Biochemist: The target is a DUF4440 domain-containing protein, with this sequence: MGTAQGDLVAALHEAEQRLQTAVRSGDVEVLDVLMDDRAVYTGPDGRSFTKDEDLTAHRSRALAVDVLDQHDLQVTVVGATGVTRLLASLQGTAAGTPFAARLRYTRTWVHTDGIWRVLAAHASAAPDTLPGLSAAE

The starting design is a 66-residue minibinder: SMVEELATNKGVLVMIIEILVVVKRQNGQPVTVDSVAGDVTKVLEEHGNFDPEVKKRVRRETEKIV

Here is the predicted structure of the unmutated complex.
């Protein structure tokens, strides 16, 4: 019984890493596979975006993430529901303008037909600074 | 293209505005409509989009967020 649970946890850990790699490369084909069609992303100001809007931002390079460093990754599985939580340090371009930001993510995943897919994600602004982050420099 | 989506796709525009707001807050920069909408409009103009209706929409969407 614990072996099946442990397999799901390991698979979710791998799915989270695959998602992050796809974000860093703008790989919308992989993002499409890893997101449920009903997925909603909610940003730090409480606004929500559909899967199609998210894929379009990546595909067009309106949002381009060059660096994504995770910290404090936590993975939880209860039945077919999974949650990943992390602090992310991001660098890239937004509308072609360079940015650096820190965001705390919570992603809710569902496991169906042998695949973990994101169903919901929420980002919030992190505390003032991460050790070693200097956007001004 | 990025410029076409910023000019025509509300969801993409709003997503970008939200990122710019977060970045400005984390950097201790002013988070005002003029500052945030100005950044987007500047990029649009640098890529040849001077449409006043697009500029108005960028400003209007920024007002909803800021």
């Amino acid at each position: 019984m614990g072996t099946a649970q442990g397999d799901l946890v390991a698979a979710l850990h791998e799915a989270e890493q695959r998602l992050q790699t796809a974000v860093r490369s703008g790989d919308v084909e992989v993002l499409d596979v890893l997101m449920d069609d009903r997925a909603v992303y909610t940003g730090p100001d409480g606004r929500s975006f559909t899967k199609d809007e998210d894929l379009t931002a990546h595909r067009s390079r309106a949002l381009a993430v060059d660096v994504l460093d995770q910290h404090d990754l936590q993975v939880t599985v209860v039945g077919a529901t999974g949650v990943t939580r992390l602090l992310a340090s991001l660098q890239g371009t937004a509308a072609g303008t360079p940015f650096a930001a820190r965001l705390r993510y919570t992603r809710t995943w569902v496991h169906t037909d042998g695949i973990w897919r994101v169903l919901a994600a929420h980002a919030s602004a992190a505390p003032d600074t991460l050790p070693g982050l200097s956007a001004a420099e | 293209s990025m410029v076409e989506e910023l000019a025509t796709n509300k969801g993409v525009l709003v997503m970008i505005i939200e990122i710019l707001v977060v970045v400005k807050r984390q950097n201790g920069q002013p988070v005002t409509v003029d500052s945030v909408a100005g950044d987007v409009t500047k990029v649009l103009e640098e890529h040849g989009n001077f449409d006043p209706e697009v500029k108005k929409r960028v400003r209007r969407e920024t007002e909803k967020i800021v």

Where do they meet?

Structural biologist: The binder's second helix lies across target Phe49, Ala62, Leu63, Ala94 and Phe99, and reaches the target loop carrying Pro44 and Asp45. Its first helix sits by target Thr56, Ser60 and Ala95. The structures and the effect of every substitution are computed, not measured.

Biochemist: How do Met2→Leu and Glu5→Gln together affect recognition of the target?

Structural biologist: Predicted recognition suffers badly. In the first helix, binder Met2 rests against target Arg61, Ala62, Ala95 and Gly96, while binder Glu5 meets target Thr56 and Ser60. The variant has no reliable placement, so its contacts are unknown, and neither substitution can be blamed alone.

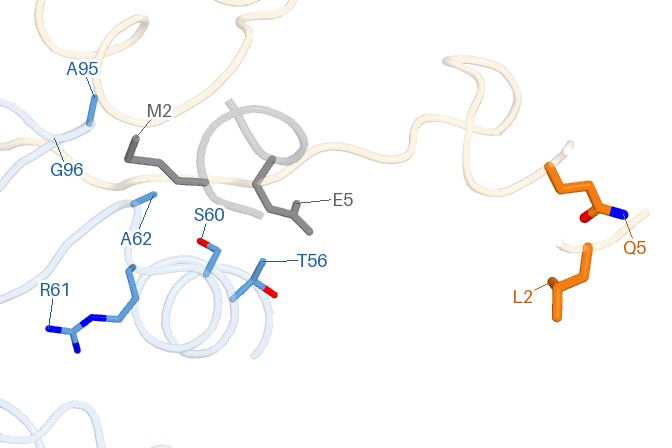
Met2→Leu and Glu5→Gln are overlaid on the earlier pose, with old side chains gray, new ones orange, and target residues including Thr56, Ser60 and Ala95 blue. These views use one predicted model apiece and draw its polar contacts as dashes; the description keeps to bonds found in a majority of the models.

Biochemist: Can I order Asn9→Arg without worrying about losing binding?

Structural biologist: No, predicted binding drops sharply. Binder Asn9 sits in a loop and only grazes target Thr56. With arginine, no convincing complex emerges, which that marginal contact doesn't explain.

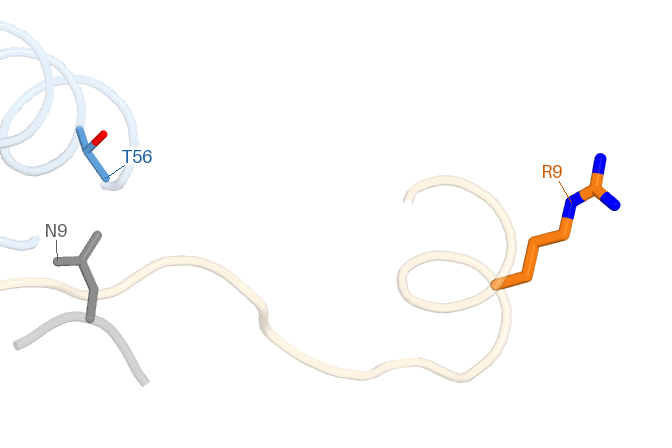
Asn9→Arg is overlaid on the earlier pose beside target Thr56.

Biochemist: Compared with the running best, does Gln26→Asp improve binding?

Structural biologist: No, computed binding declines steeply. Binder Gln26, late in the second helix, hydrogen-bonds to the backbone of target Arg102. Aspartate is shorter, charged and unable to donate a side-chain hydrogen bond, which may matter, but the variant's pose is too uncertain to tell.

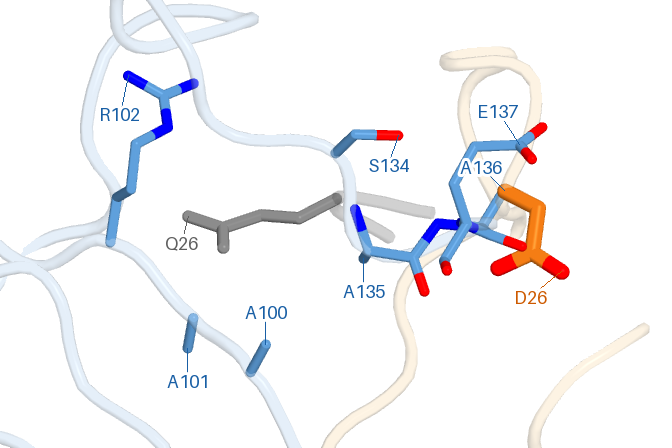
Gln26→Asp is overlaid on the earlier pose near target Ala100, Ala101 and Arg102.

Biochemist: What do Arg25→Lys and Gln26→Ala do to recognition?

Structural biologist: It suffers in the prediction. Binder Arg25 forms a salt bridge with target Asp45, which lysine hardly reaches, and alanine gives up the hydrogen bond to target Arg102. Either loss could loosen this end of the helix.

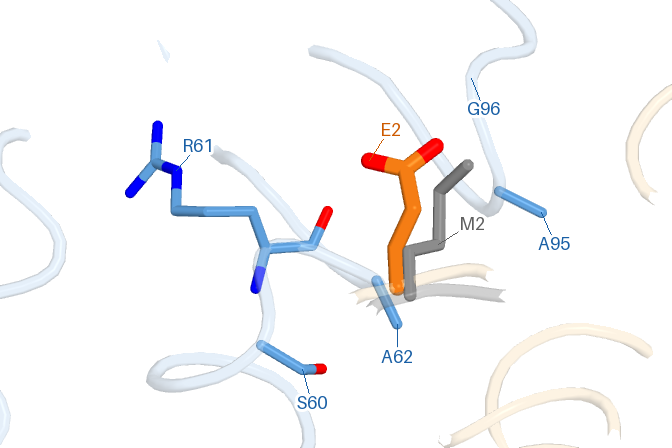
Met2→Glu is shown with target Ser60, Arg61, Ala62, Ala95 and Gly96.

Biochemist: Is Lys10→Glu with Ile16→Val a gain over the running best?

Structural biologist: I need to restate the sequence of rounds, because Met2→Glu belongs before the Arg25→Lys pair. Predicted binding drops with Met2→Glu too. Glutamate keeps the backbone hydrogen bond to target Ser60 and the contact with Ala62, but loses target Arg61, Ala95 and Gly96. Methionine's flexible, nonpolar chain probably suits that patch better. Neither that variant nor the Arg25→Lys and Gln26→Ala pair is kept.

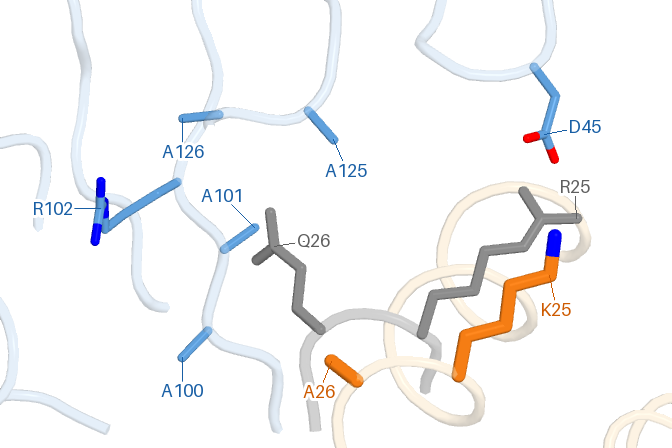
Arg25→Lys and Gln26→Ala are shown with target Asp45, Arg102 and Ala126.

Biochemist: So does Lys10→Glu with Ile16→Val improve binding?

Structural biologist: Yes, predicted binding improves, and both second-helix substitutions enter the running best. Binder position 10 has no steady target contact either way. Binder Val16 keeps target Ala62, Ala94 and Ala95 but loses Leu63. Binder Val14, Glu18 and Leu20 gain contacts with target Arg47, Phe49 and Ala94 respectively, while the salt bridge to target Asp45 disappears. The smaller valine may let the helix settle differently, but the credit cannot be divided.

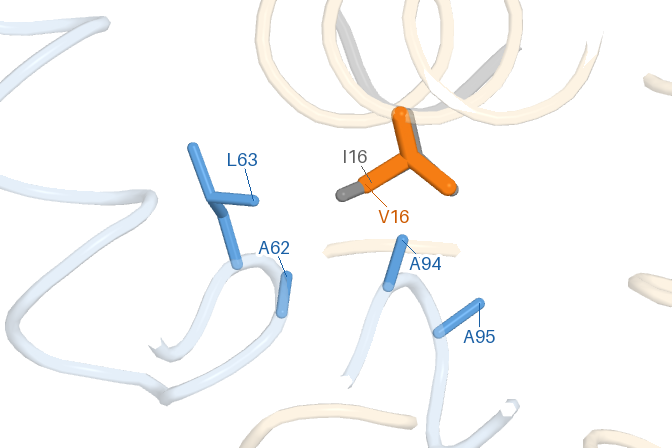
Ile16→Val is shown with target Ala62, Leu63, Ala94 and Ala95.

Biochemist: How does Val43→Tyr affect recognition?

Structural biologist: Modelled recognition suffers greatly. In the third helix, binder Val43 touches target Ala95. Tyrosine also reaches target Gly96, but binder Met2 loses that residue and its backbone hydrogen bond to target Ser60. The large ring may crowd the first helix.

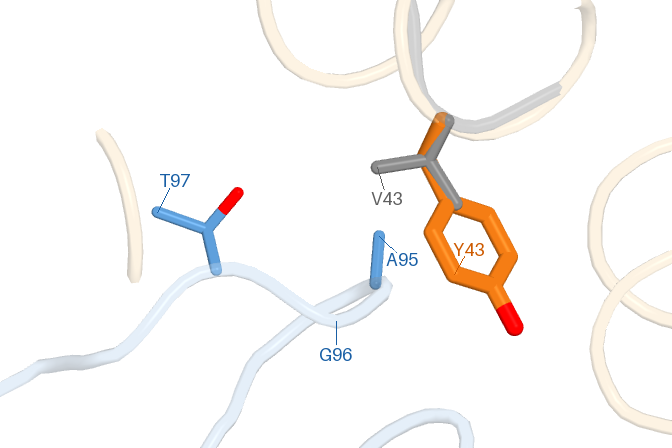
Val43→Tyr is shown with target Ala95, Gly96 and Thr97.

Biochemist: Can I order Gln26→Trp without sacrificing binding?

Structural biologist: No, binding is expected to fall a long way. Tryptophan lies against target Ala101, Ala125 and Thr129, but forfeits glutamine's hydrogen bond to the backbone of target Arg102. Added bulk seems a poor replacement for that polar link.

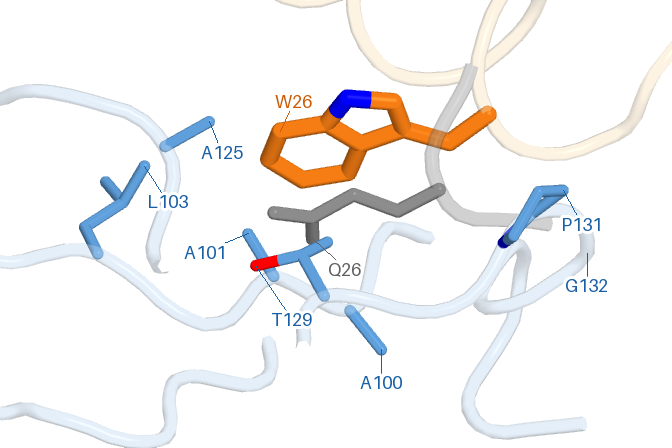
Gln26→Trp is shown with target Ala101, Ala125 and Thr129.

Biochemist: Does Met2→Leu with Glu18→Met bind better than the running best?

Structural biologist: No, predicted binding declines heavily. Leucine retains target Ala62 and Ala95 but loses Arg61, Gly96 and the backbone bond to Ser60. Midway along the second helix, methionine covers the same surface as binder Glu18 and removes a negative charge near target Asp45, yet loses the hydrogen bond to the backbone of target Arg47. Either substitution could be responsible.

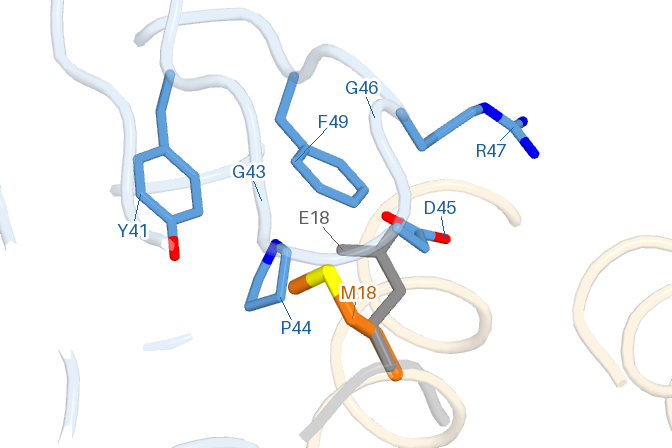
Glu18→Met is shown with target Pro44, Asp45, Arg47 and Phe49.

Biochemist: What is the effect of Leu6→Ile and Val12→Leu on recognition?

Structural biologist: It is computed to be far poorer. Binder position 6, in the first helix, keeps target Ala62 and Ala95. Position 12, in the second, adds target Ala62 to Thr56 and Ala57. Other contacts shift, and binder Met2 loses its bond to target Ser60. Crowding between the helices is possible, though the contacts don't settle the cause.

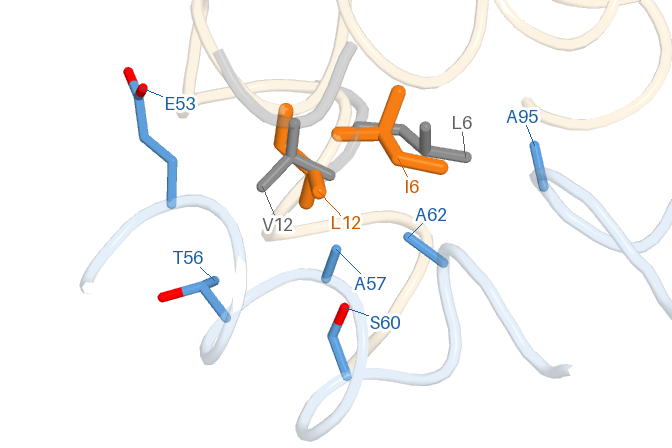
Leu6→Ile and Val12→Leu are shown with target Thr56, Ala57, Ala62 and Ala95.

Biochemist: Could I order Glu18→Met with Leu44→Phe and keep binding?

Structural biologist: No, predicted binding drops. Methionine again lacks the hydrogen bond to target Arg47, while binder position 44, in the third helix, makes no steady target contact with either side chain. Both rounds with binder Met18 fare worse, suggesting that glutamate is useful, but neither isolates it.

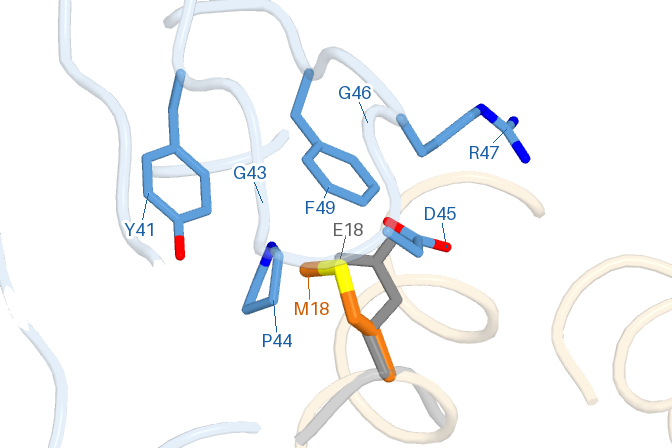
Glu18→Met is shown with target Gly43, Pro44, Asp45, Arg47 and Phe49.

Biochemist: Against the running best, does Thr41→Ile improve binding?

Structural biologist: Yes, modelled binding improves, and the substitution is carried forward. Neither side chain at this third-helix position steadily touches the target, so the contacts don't explain the gain. Isoleucine may support the binder's own fold.

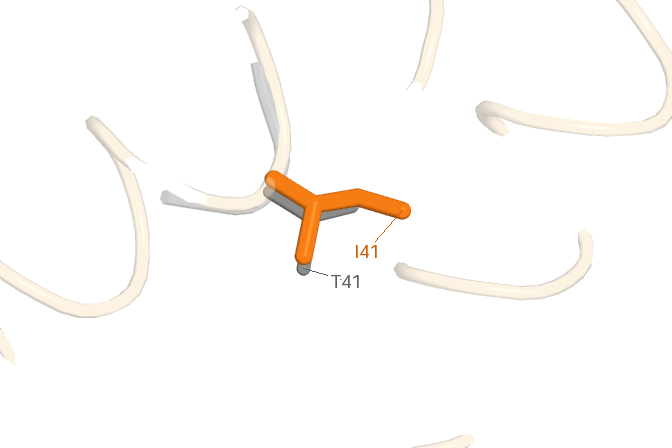
Thr41→Ile is shown, with no target residue close enough to draw.

Biochemist: How does recognition respond to Val23→Ser?

Structural biologist: It improves in the prediction, and serine joins the running best. Like valine, it meets target Phe99 from the second helix, but it also hydrogen-bonds to the backbone of target Ala100. Binder Asn27 and Gln26 gain bonds to the backbones of target Ala100 and Ala126 respectively, and binder Ile19 reaches target Leu103. A small hydroxyl-bearing side chain seems well suited to this accessible stretch of strand.

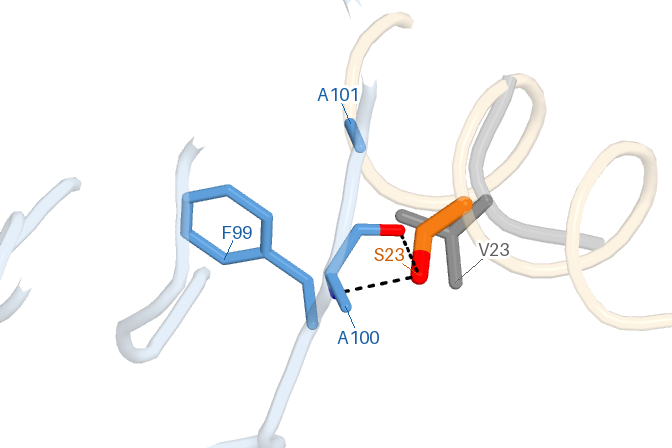
Val23→Ser is shown with target Phe99, Ala100 and Ala101.

Biochemist: Can I order Val16→Ile with Val40→Ile without losing binding?

Structural biologist: Yes, binding is predicted to hold steady, though the running best stays unchanged. Binder Ile16 regains target Leu63, while position 40, in the third helix, only brushes target Ala95 either way. This cautions against crediting valine alone for the earlier gain alongside Lys10→Glu.

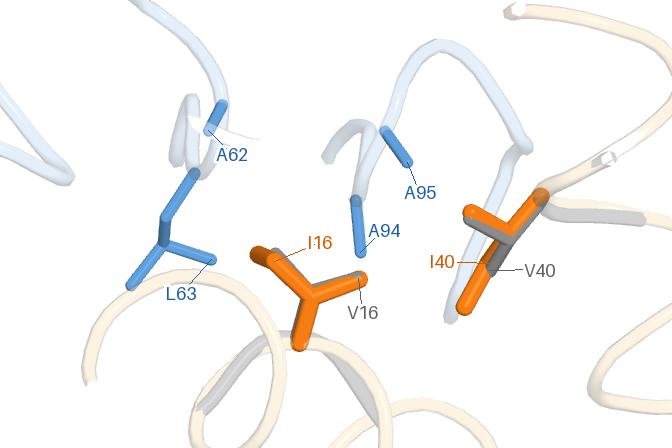
Val16→Ile and Val40→Ile are shown with target Ala62, Leu63, Ala94 and Ala95.

Biochemist: Does Val22→Leu with Asp39→Ser improve on the running best?

Structural biologist: No, computed binding is on a par, and neither is kept. In the second helix, leucine adds target Ala101 and Leu103 to Pro44 and Ala125. In the third, serine largely relinquishes target Thr97. The effects may cancel, or both may be small.

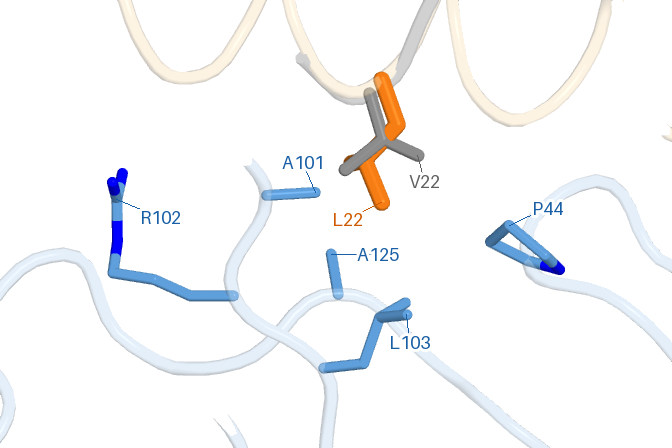
Val22→Leu is shown with target Pro44, Ala101, Leu103 and Ala125.

Biochemist: What does Glu61→Arg do to recognition?

Structural biologist: Predicted recognition looks essentially the same, so the running best stands. This fourth-helix position has no lasting target contact with either charge, which probably explains the tolerance.

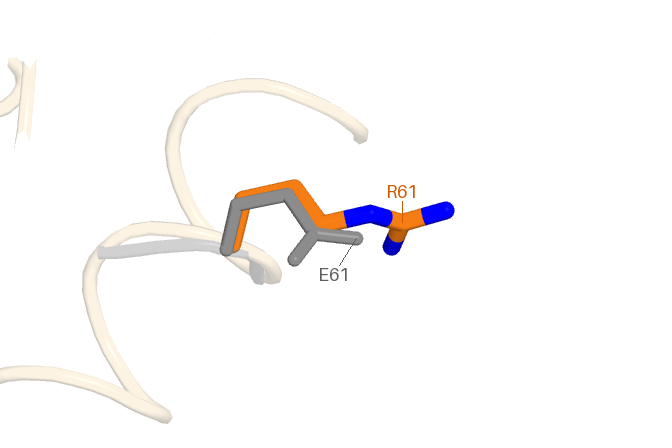
Glu61→Arg is shown, with no target residue near enough to draw.

Biochemist: Can I order Glu5→Asp with Leu20→Pro and expect to retain binding?

Structural biologist: No, predicted binding falls sharply. Binder Glu5 touches target Thr56 and Ser60, and binder Leu20 rests on target Ala94 and Thr97, but the variant cannot be placed reliably. Proline may disrupt the second helix, although this round doesn't separate the substitutions.

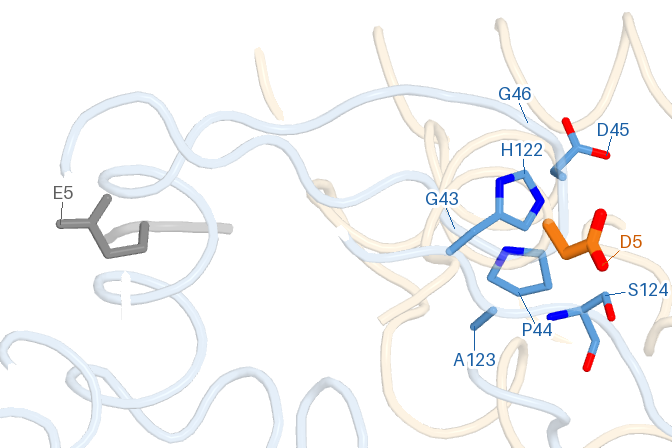
Glu5→Asp is overlaid on the earlier pose, with target residues including Pro44, Asp45 and His122.

Biochemist: Does Leu20→His bind better than the running best?

Structural biologist: No, modelled binding declines greatly, and no dependable pose emerges. A polar ring probably cannot replace leucine's nonpolar fit against target Ala94 and Thr97, though it could also disturb the binder's fold.

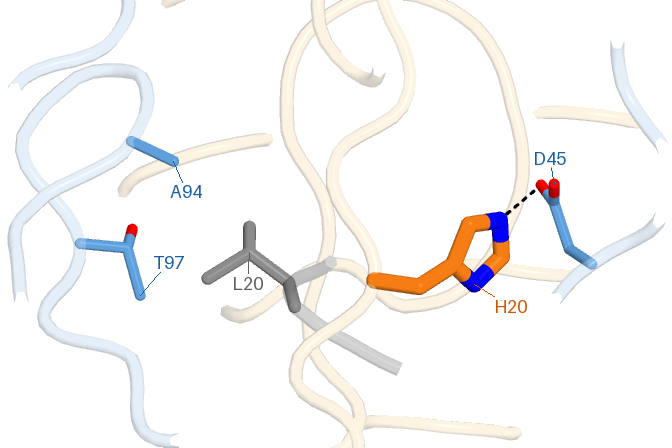
Leu20→His is shown with target Asp45, Ala94 and Thr97.

Biochemist: Which design comes out best overall?

Structural biologist: The one carrying Lys10→Glu, Ile16→Val, Val23→Ser and Thr41→Ile. Its interface is confidently predicted, and it ranks far above the start: SMVEELATNEGVLVMVIEILVVSKRQNGQPVTVDSVAGDVIKVLEEHGNFDPEVKKRVRRETEKIV

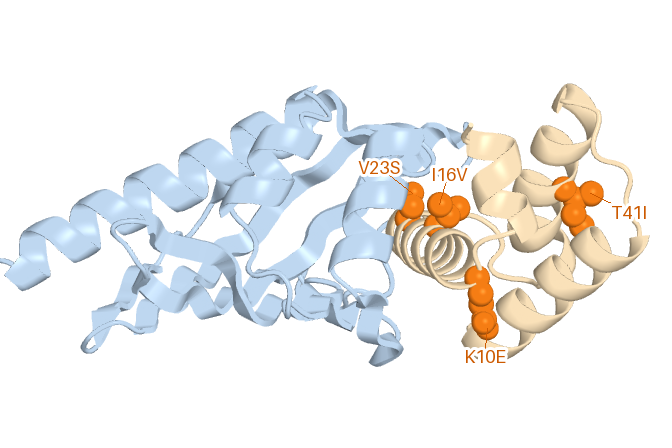
The whole final complex shows the target in pale blue, the binder in pale orange, and side chains that differ from the start as orange spheres.

Biochemist: What does this target want from a binder?

Structural biologist: The predictions favor a largely nonpolar face on the second helix: binder Val14 and Met15 against target Phe49, valine or isoleucine at binder position 16 against target Ala62 and Ala94, binder Ile19 against target Phe99, and binder Leu20 against target Ala94 and Thr97. Around target Ala95, they favor the binder's flexible Met2 and compact Val43.

They also favor polar side chains that reach the target's backbone: binder Glu18 to target Arg47, binder Ser23 and Asn27 to target Ala100, and binder Gln26 to target Arg102 and Ala126. Away from the interface, isoleucine is preferred to threonine at binder position 41.

On the binder, the predictions argue against glutamate at 2, arginine at 9, tyrosine at 43, histidine and probably proline at 20, and trading Gln26 for aspartate or tryptophan.